Designing a minibinder against nicotinamide-nucleotide amidase

The target is nicotinamide-nucleotide amidase from Bacillota.

Target sequence: MDESIAGTLVQLLLQRNMTLSTCESCTGGLLASKLTEVPGVSAVYAGGFVTYTAETKHKFAGVSNKLLTEVGTVAKKTAKQMAQGTADRAGTDCALSITGNAGPDPSEDKPVGLVYIGCTIDDKTVAKKFLFTGDRQAIREQAANAAMELLLDRLLDKETKRLSQKDKTEIEMEELPDAAASSLEKWL

Starting binder: MPIEEIIKKIKNPEDQFTLKIMEFYFEYVFEKAKEEKLSEEEAEKIRKRPYEKLKKFLSLVLKQEKQ

Predicted complex (target, then binder):
């Protein structure tokens, strides 16, 4: 098992025959760089956009100009349209988007460290708000990692849901072996 | 029996694979919370979600393999 979040995400995507694309703003390609460090990533990673301006968010990822006027580039709805638009254009099952303020100065009247991350899986898109800390490099690193975490988290939810539906029998959370329960509780 | 040993005994290879991914994710989140120096309350909140995922998925797998 690869020991990185990126490697783990790629392994799961491979196992499920799912593909991924990215749309980055403040991270400037760092998310794509982290993904492409994983050997064999080309089997699942189609590529990405760096949509560093409002204009390229519209032109590349299809983000509505009306939306950009109403809420700006650093907003939940903007992150959602970036992710969905990228998945549509790249023809991938999944997409991740990142838009935010890595600093050092505030922009759009929004604080340094405010980042929205969008995540599309099979045409279902969510976005999550983060307030990261540290300098520009730290904010960009945290954002790239958080994007991969968000997708992994959602893919694992789908795994559990799939297994629950397949079984159709009573789902009981109380029947772990005593040893497994004890092992898990050390992590709480 | 440690969770790692329980996972090794899972017969279905796709379920075992998914459990290994979930174990990694739980450990990753746990270590990240320590590095961020969060309060115990904040750290517990962050760790709870991957813990519940692993617990639920493992329970379902074990139930199916008893049948």
């Amino acid at each position: 098992m690869d020991e990185s979040i990126a490697g783990t995400l790629v392994q799961l995507l491979l196992q499920r025959n799912m593909t991924l694309s990215t749309c980055e703003s403040c991270t400037g390609g760092l998310l794509a760089s982290k993904l492409t460090e994983v050997p064999g990533v080309s089997a699942v990673y189609a590529g990405g956009f760096v949509t560093y301006t409002a204009e390229t968010k519209h032109k590349f990822a299809g983000v509505s100009n009306k939306l950009l006027t109403e809420v700006g580039t650093v907003a939940k709805k903007t992150a959602k349209q970036m992710a969905q638009g990228t998945a549509d254009r790249a023809g991938t099952d999944c997409a991740l988007s990142i838009t935010g303020n890595a600093g050092p100065d505030p922009s759009e009247d929004k604080p340094v460290g405010l980042v929205y991350i969008g995540c599309t899986i099979d045409d279902k898109t969510v976005a999550k708000k983060f307030l990261f800390t540290g300098d520009r490099q730290a904010i960009r690193e945290q954002a790239a990692n958080a994007a991969m975490e968000l997708l992994l988290d959602r893919l694992l939810d789908k795994e559990t849901k799939r297994l629950s539906q397949k079984d159709k029998t009573e789902i009981e959370m109380e029947e772990l072996p005593d040893a497994a329960a004890s092992s898990l509780e050390k992590w709480l | 029996m440690p969770i790692e040993e329980i996972i090794k005994k899972i017969k279905n290879p796709e379920d075992q694979f998914t459990l290994k991914i979930m174990e990694f994710y739980f450990e990753y989140v746990f270590e990240k919370a320590k590095e961020e120096k969060l309060s115990e309350e904040e750290a517990e909140k962050i760790r709870k979600r991957p813990y519940e995922k692993l617990k639920k998925f493992l329970s379902l797998v074990l139930k199916q393999e008893k049948q």

Nothing here was measured; all structures and outcomes are computed predictions.

Round 1 makes two changes to the starting binder, I3Y and F30L, and the design ranks about the same. Binder Ile3 makes a backbone hydrogen bond with target Ser183, whereas Tyr3 finds no lasting partner. Leu30 rests against target Trp187 as Phe30 does. A few contacts elsewhere disappear at no evident net cost, and the starting design remains the baseline.

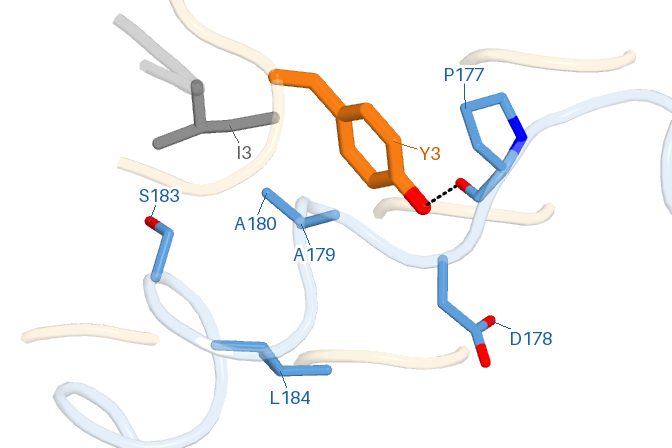
I3Y near target Ala180, Ser183 and Leu184, with the old side chain gray, the new one orange and target residues blue. Each close-up shows one of several predicted models, with close polar atoms joined by dashes; a bond that most other predictions lack is treated as absent in the text.

Round 2 tries K32I with L60Y, and predicted affinity decreases. Binder Lys32 forms a salt bridge with target Glu149, which Ile32 only grazes. Tyr60 keeps the contacts of Leu60 with target Leu163, Ser164 and Ile171, and adds Thr160. The lost charge pair or the bulkier ring could be responsible, but the effects are not separated. Both changes are dropped.

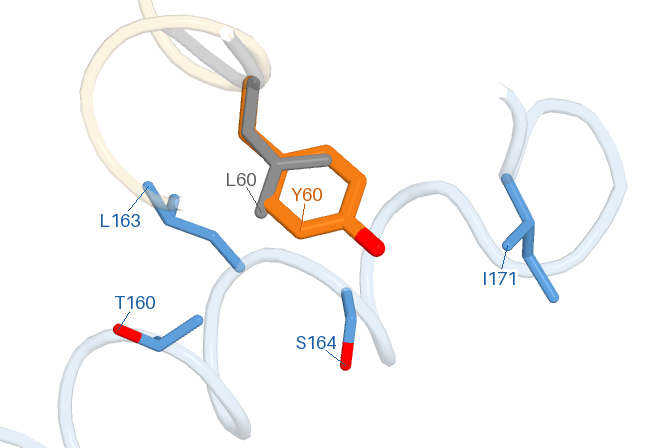
L60Y beside target Thr160, Leu163, Ser164 and Ile171.

Round 3 introduces F26M, which is computed to be favorable and becomes the baseline. In the binder's second helix, both Phe26 and Met26 lie against target Trp187. Nearby, binder Glu23 gains contact with that tryptophan, while binder Tyr25 trades target Asp153 and Leu156 for Ile5. Binder Asp15 also gains a salt bridge to target Arg162. Flexible methionine may fit beside the large indole ring more easily than rigid phenylalanine.

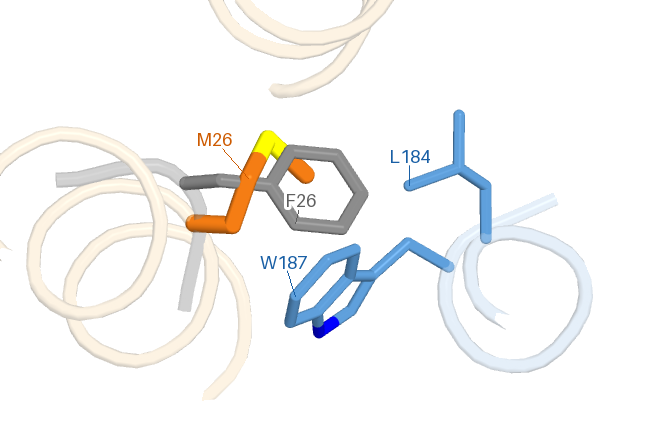
F26M beside target Leu184 and Trp187.

Round 4 combines T18I and E27K, giving a better predicted binder, and both are carried forward. Binder Ile18 meets target Glu159 as Thr18 does, but offers more nonpolar surface. Lys27 stays against target Trp187, giving up Glu27's hydrogen bond to it and a salt bridge to target Lys186. Binder Tyr25 regains its hydrogen bond to target Asp153. Improved packing may outweigh the lost polar bonds, though neither change can be credited alone.

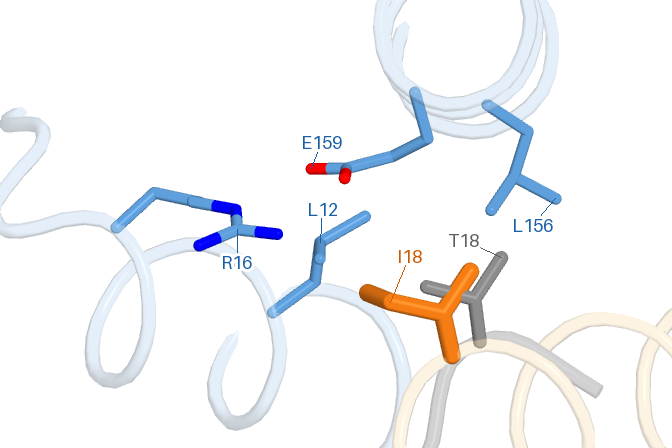
T18I among target Leu12, Arg16, Leu156 and Glu159.

In round 5, Q64I leaves the ranking essentially unchanged and is not kept. Near the end of the binder's third helix, glutamine and isoleucine both touch target Leu163 and Asp167, suggesting that the amide contributes little there.

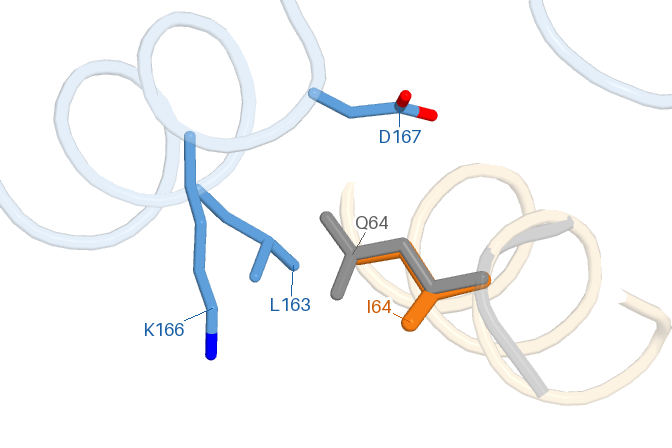
Q64I beside target Leu163, Lys166 and Asp167.

Round 6 pairs R49K with K53Q and is computed to be neutral, so the baseline stands. Binder Arg49 and Lys53 each form salt bridges with target Asp153 and Asp157. Lys49 preserves those bridges, while Gln53 substitutes hydrogen bonds. This acidic patch appears to accept a neutral donor alongside a positive charge.

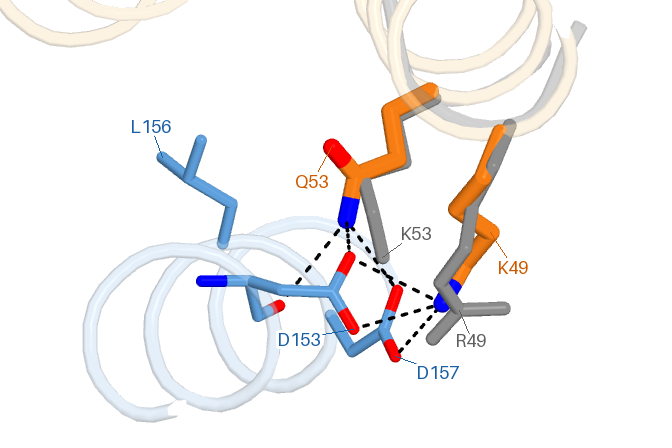
R49K and K53Q beside target Asp153, Leu156 and Asp157.

Round 7 tests F24N and F57Y, with no appreciable shift in predicted affinity. Binder Phe24 covers target Glu3, Ser4, Ile5 and Thr8, but the smaller Asn24 reaches only Thr8. A new salt bridge from binder Lys27 to target Glu3 may compensate. Tyr57 keeps the contacts of Phe57, and neither change is retained.

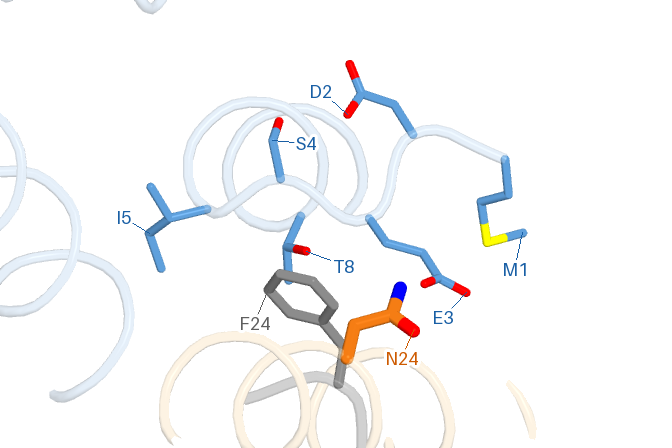
F24N near target Glu3, Ser4, Ile5 and Thr8.

Round 8 takes R49K alone, and it ranks level with the baseline, which stays. Binder Lys49 holds the salt bridge to target Asp153 but loses the one Arg49 makes to Asp157. Reaching both carboxylates from this position seems unnecessary.

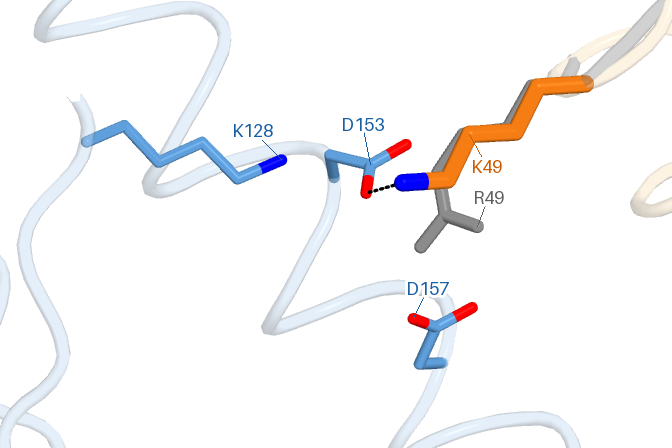
R49K near target Lys128, Asp153 and Asp157.

The change in round 9, E14D, is comparable by the score and is set aside. Binder Glu14 both leans on target Arg16 and pairs with its charge. The shorter Asp14 retains only the salt bridge, so the extra packing appears dispensable.

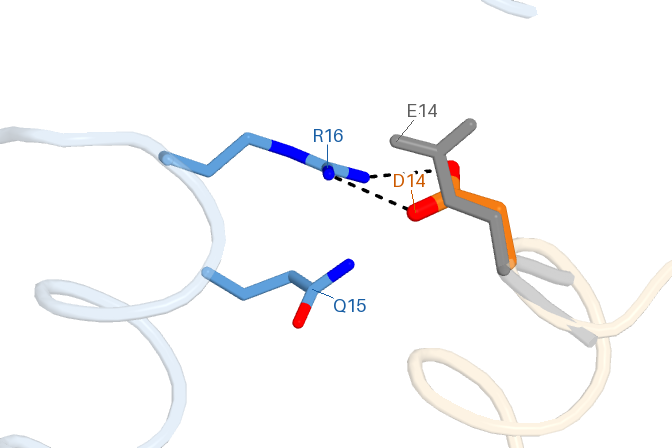
E14D beside target Gln15 and Arg16.

Round 10 examines F57Y by itself, and predicted affinity holds steady. Either ring lies across target Glu159, Thr160 and Leu163, and the added hydroxyl finds no hydrogen bond on the target. The baseline keeps Phe57.

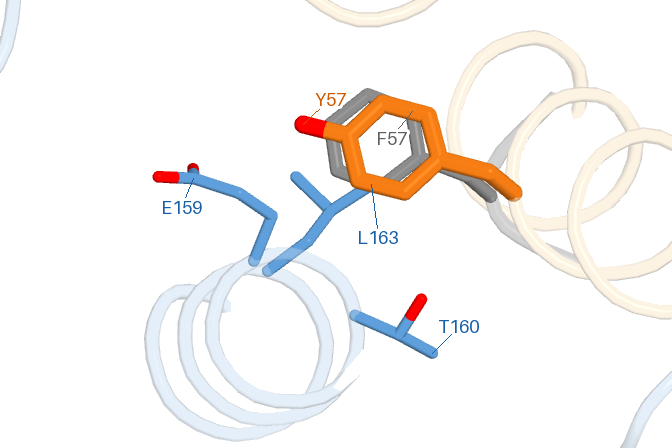
F57Y beside target Glu159, Thr160 and Leu163.

Round 11 applies M26F and Q64E; the design ranks lower and is discarded. In the baseline, binder Met26 touches target Leu184 as well as Trp187, whereas Phe26 touches only Trp187. Glu64 exchanges Gln64's packing against target Leu163 and Asp167 for a salt bridge to Lys166. Round 3 makes the return to phenylalanine a likely cause, although Glu64 may contribute.

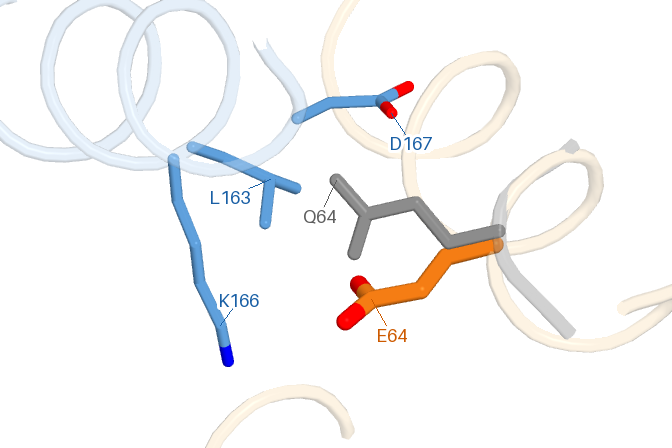
Q64E beside target Leu163, Lys166 and Asp167.

With V29R, round 12 yields neither a better nor a poorer predicted binder. Binder Val29 has no persistent target contact, while Arg29 reaches target Glu149 to form a salt bridge. The cost of ordering and desolvating a long charged side chain may cancel that gain. Val29 stays.

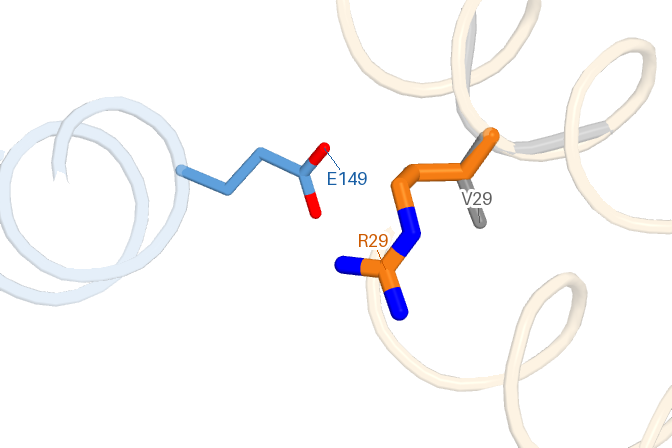
V29R near target Glu149.

Round 13 joins F24N to Y51F, and the pair ranks alongside the baseline without replacing it. Binder Asn24 again contacts only target Thr8, and the bridge from binder Lys27 to target Glu3 reappears. Phe51 keeps Tyr51's contacts with target Leu184 and Leu188 and adds Trp187. Gains and losses may balance.

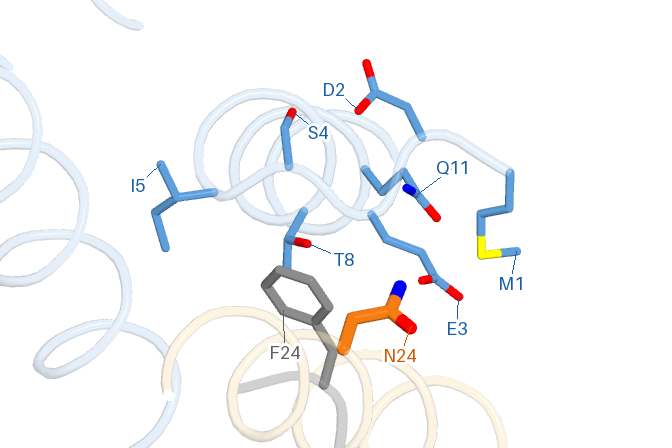
F24N near target Glu3, Ile5, Thr8 and Gln11.

Round 14 isolates K53Q, which is computed to make little difference and is not adopted. In place of Lys53's salt bridges, binder Gln53 hydrogen bonds to target Asp157 and the backbone of Asp153. As in round 6, binder Tyr25 loses its hold on target Asp153 and Leu156, apparently without a net penalty.

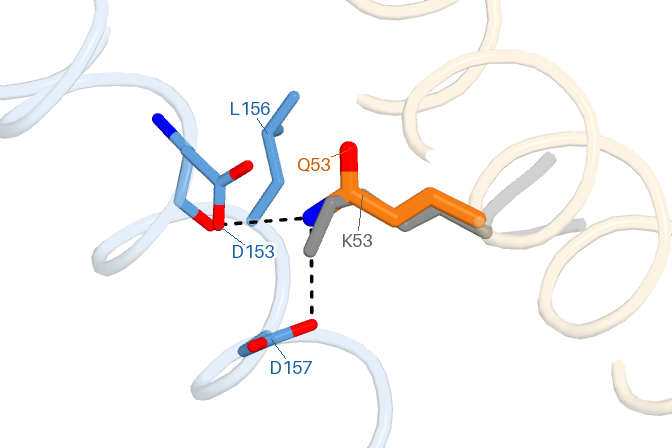
K53Q beside target Asp153, Leu156 and Asp157.

Round 15 makes S59A, and predicted affinity is about the same. Binder Ser59 only brushes target Leu176, and Ala59 is similarly loose against Ile171 and Leu176. Such marginal contact fits the lack of effect, and Ser59 remains.

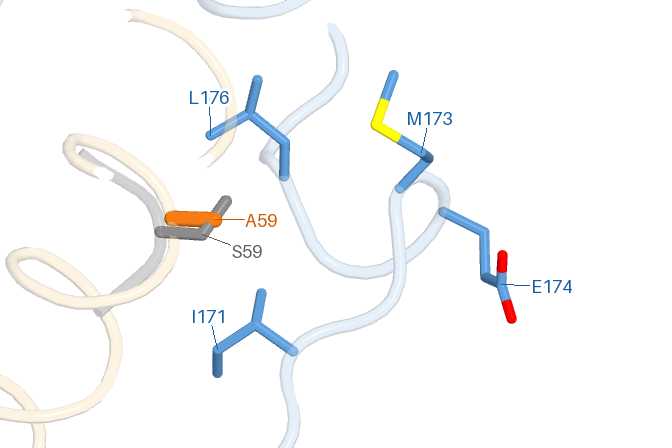
S59A near target Ile171, Met173, Glu174 and Leu176.

In round 16, K32E is on a par with the baseline by the score and is not kept. The salt bridge to target Glu149 gives way to neighboring negative charges, and binder Tyr28 loses its hydrogen bond to that glutamate. Despite some new packing elsewhere, the contacts do not readily explain this tolerance. It does suggest that the lost bridge alone is not the cause of round 2's result.

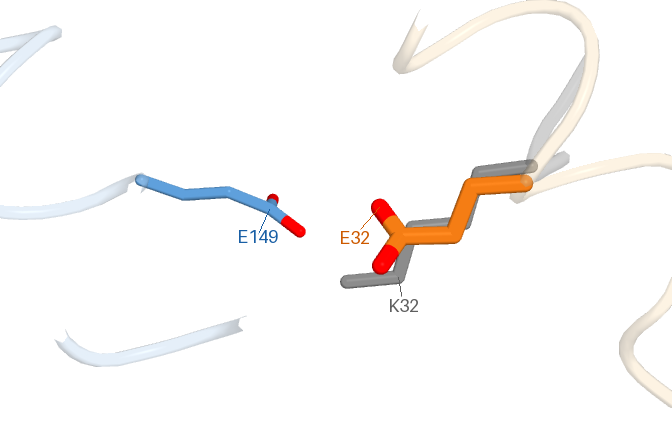
K32E near target Glu149.

Round 17 combines E14D and Q64I, and the ranking again hardly moves. Binder Asp14 keeps the salt bridge to target Arg16, adds one to Arg162 and hydrogen bonds to Gln15, but it also approaches the target's negative Glu159, which may offset these gains. Binder Ile64 retains target Leu163 and loses Asp167. The baseline stands.

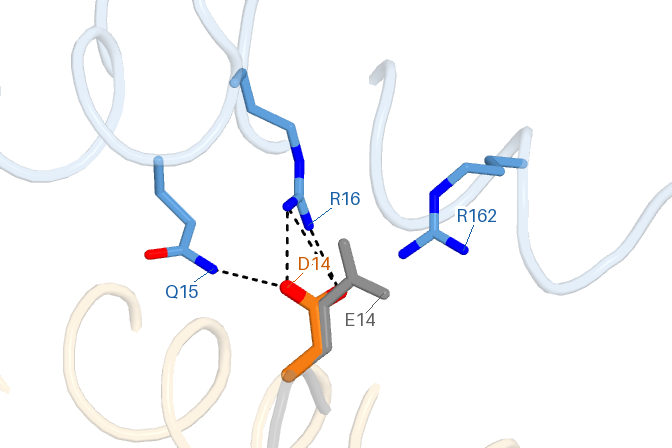
E14D near target Gln15, Arg16 and Arg162.

The best design overall comes from round 4. It carries T18I, F26M and E27K, ranks higher than the start and has a confidently predicted interface.

Final binder: MPIEEIIKKIKNPEDQFILKIMEFYMKYVFEKAKEEKLSEEEAEKIRKRPYEKLKKFLSLVLKQEKQ

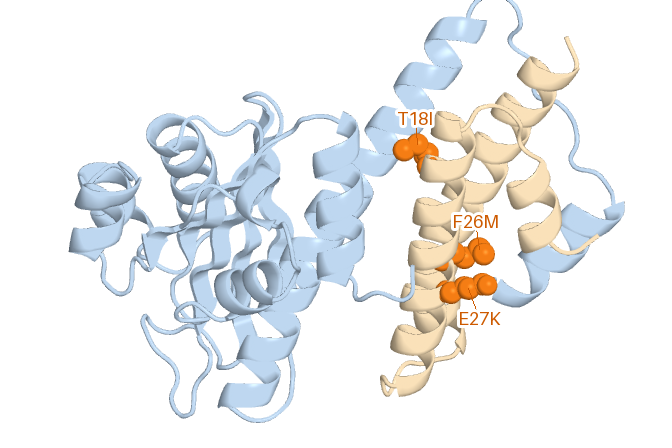
The final complex, with the target pale blue, the binder pale orange and side chains that differ from the start as orange spheres.

The predictions favor a broad nonpolar face built on the binder's second and third helices. Binder Phe17, Ile21, Met22, Tyr25 and Tyr28 cover target Ile5, Thr8, Leu12, Leu152 and Leu156, though no round changes these positions. Beside target Leu184 and Trp187, methionine is preferred to phenylalanine at binder position 26, the only gain traced to a single change. Binder Ile18 and Lys27 are favored as a pair. Around target Leu163, the binder uses Leu60 and either phenylalanine or tyrosine at position 57.

Opposite target Asp153 and Asp157, the predictions accept arginine or lysine at binder position 49 and lysine or glutamine at 53. Either acidic residue at binder position 14 suits target Arg16. They argue against restoring Phe26 and against combining Ile32 with Tyr60. Adding a salt bridge at the edge of the interface does not by itself raise predicted affinity, so the fit of the nonpolar face appears to matter more than extra charge pairs.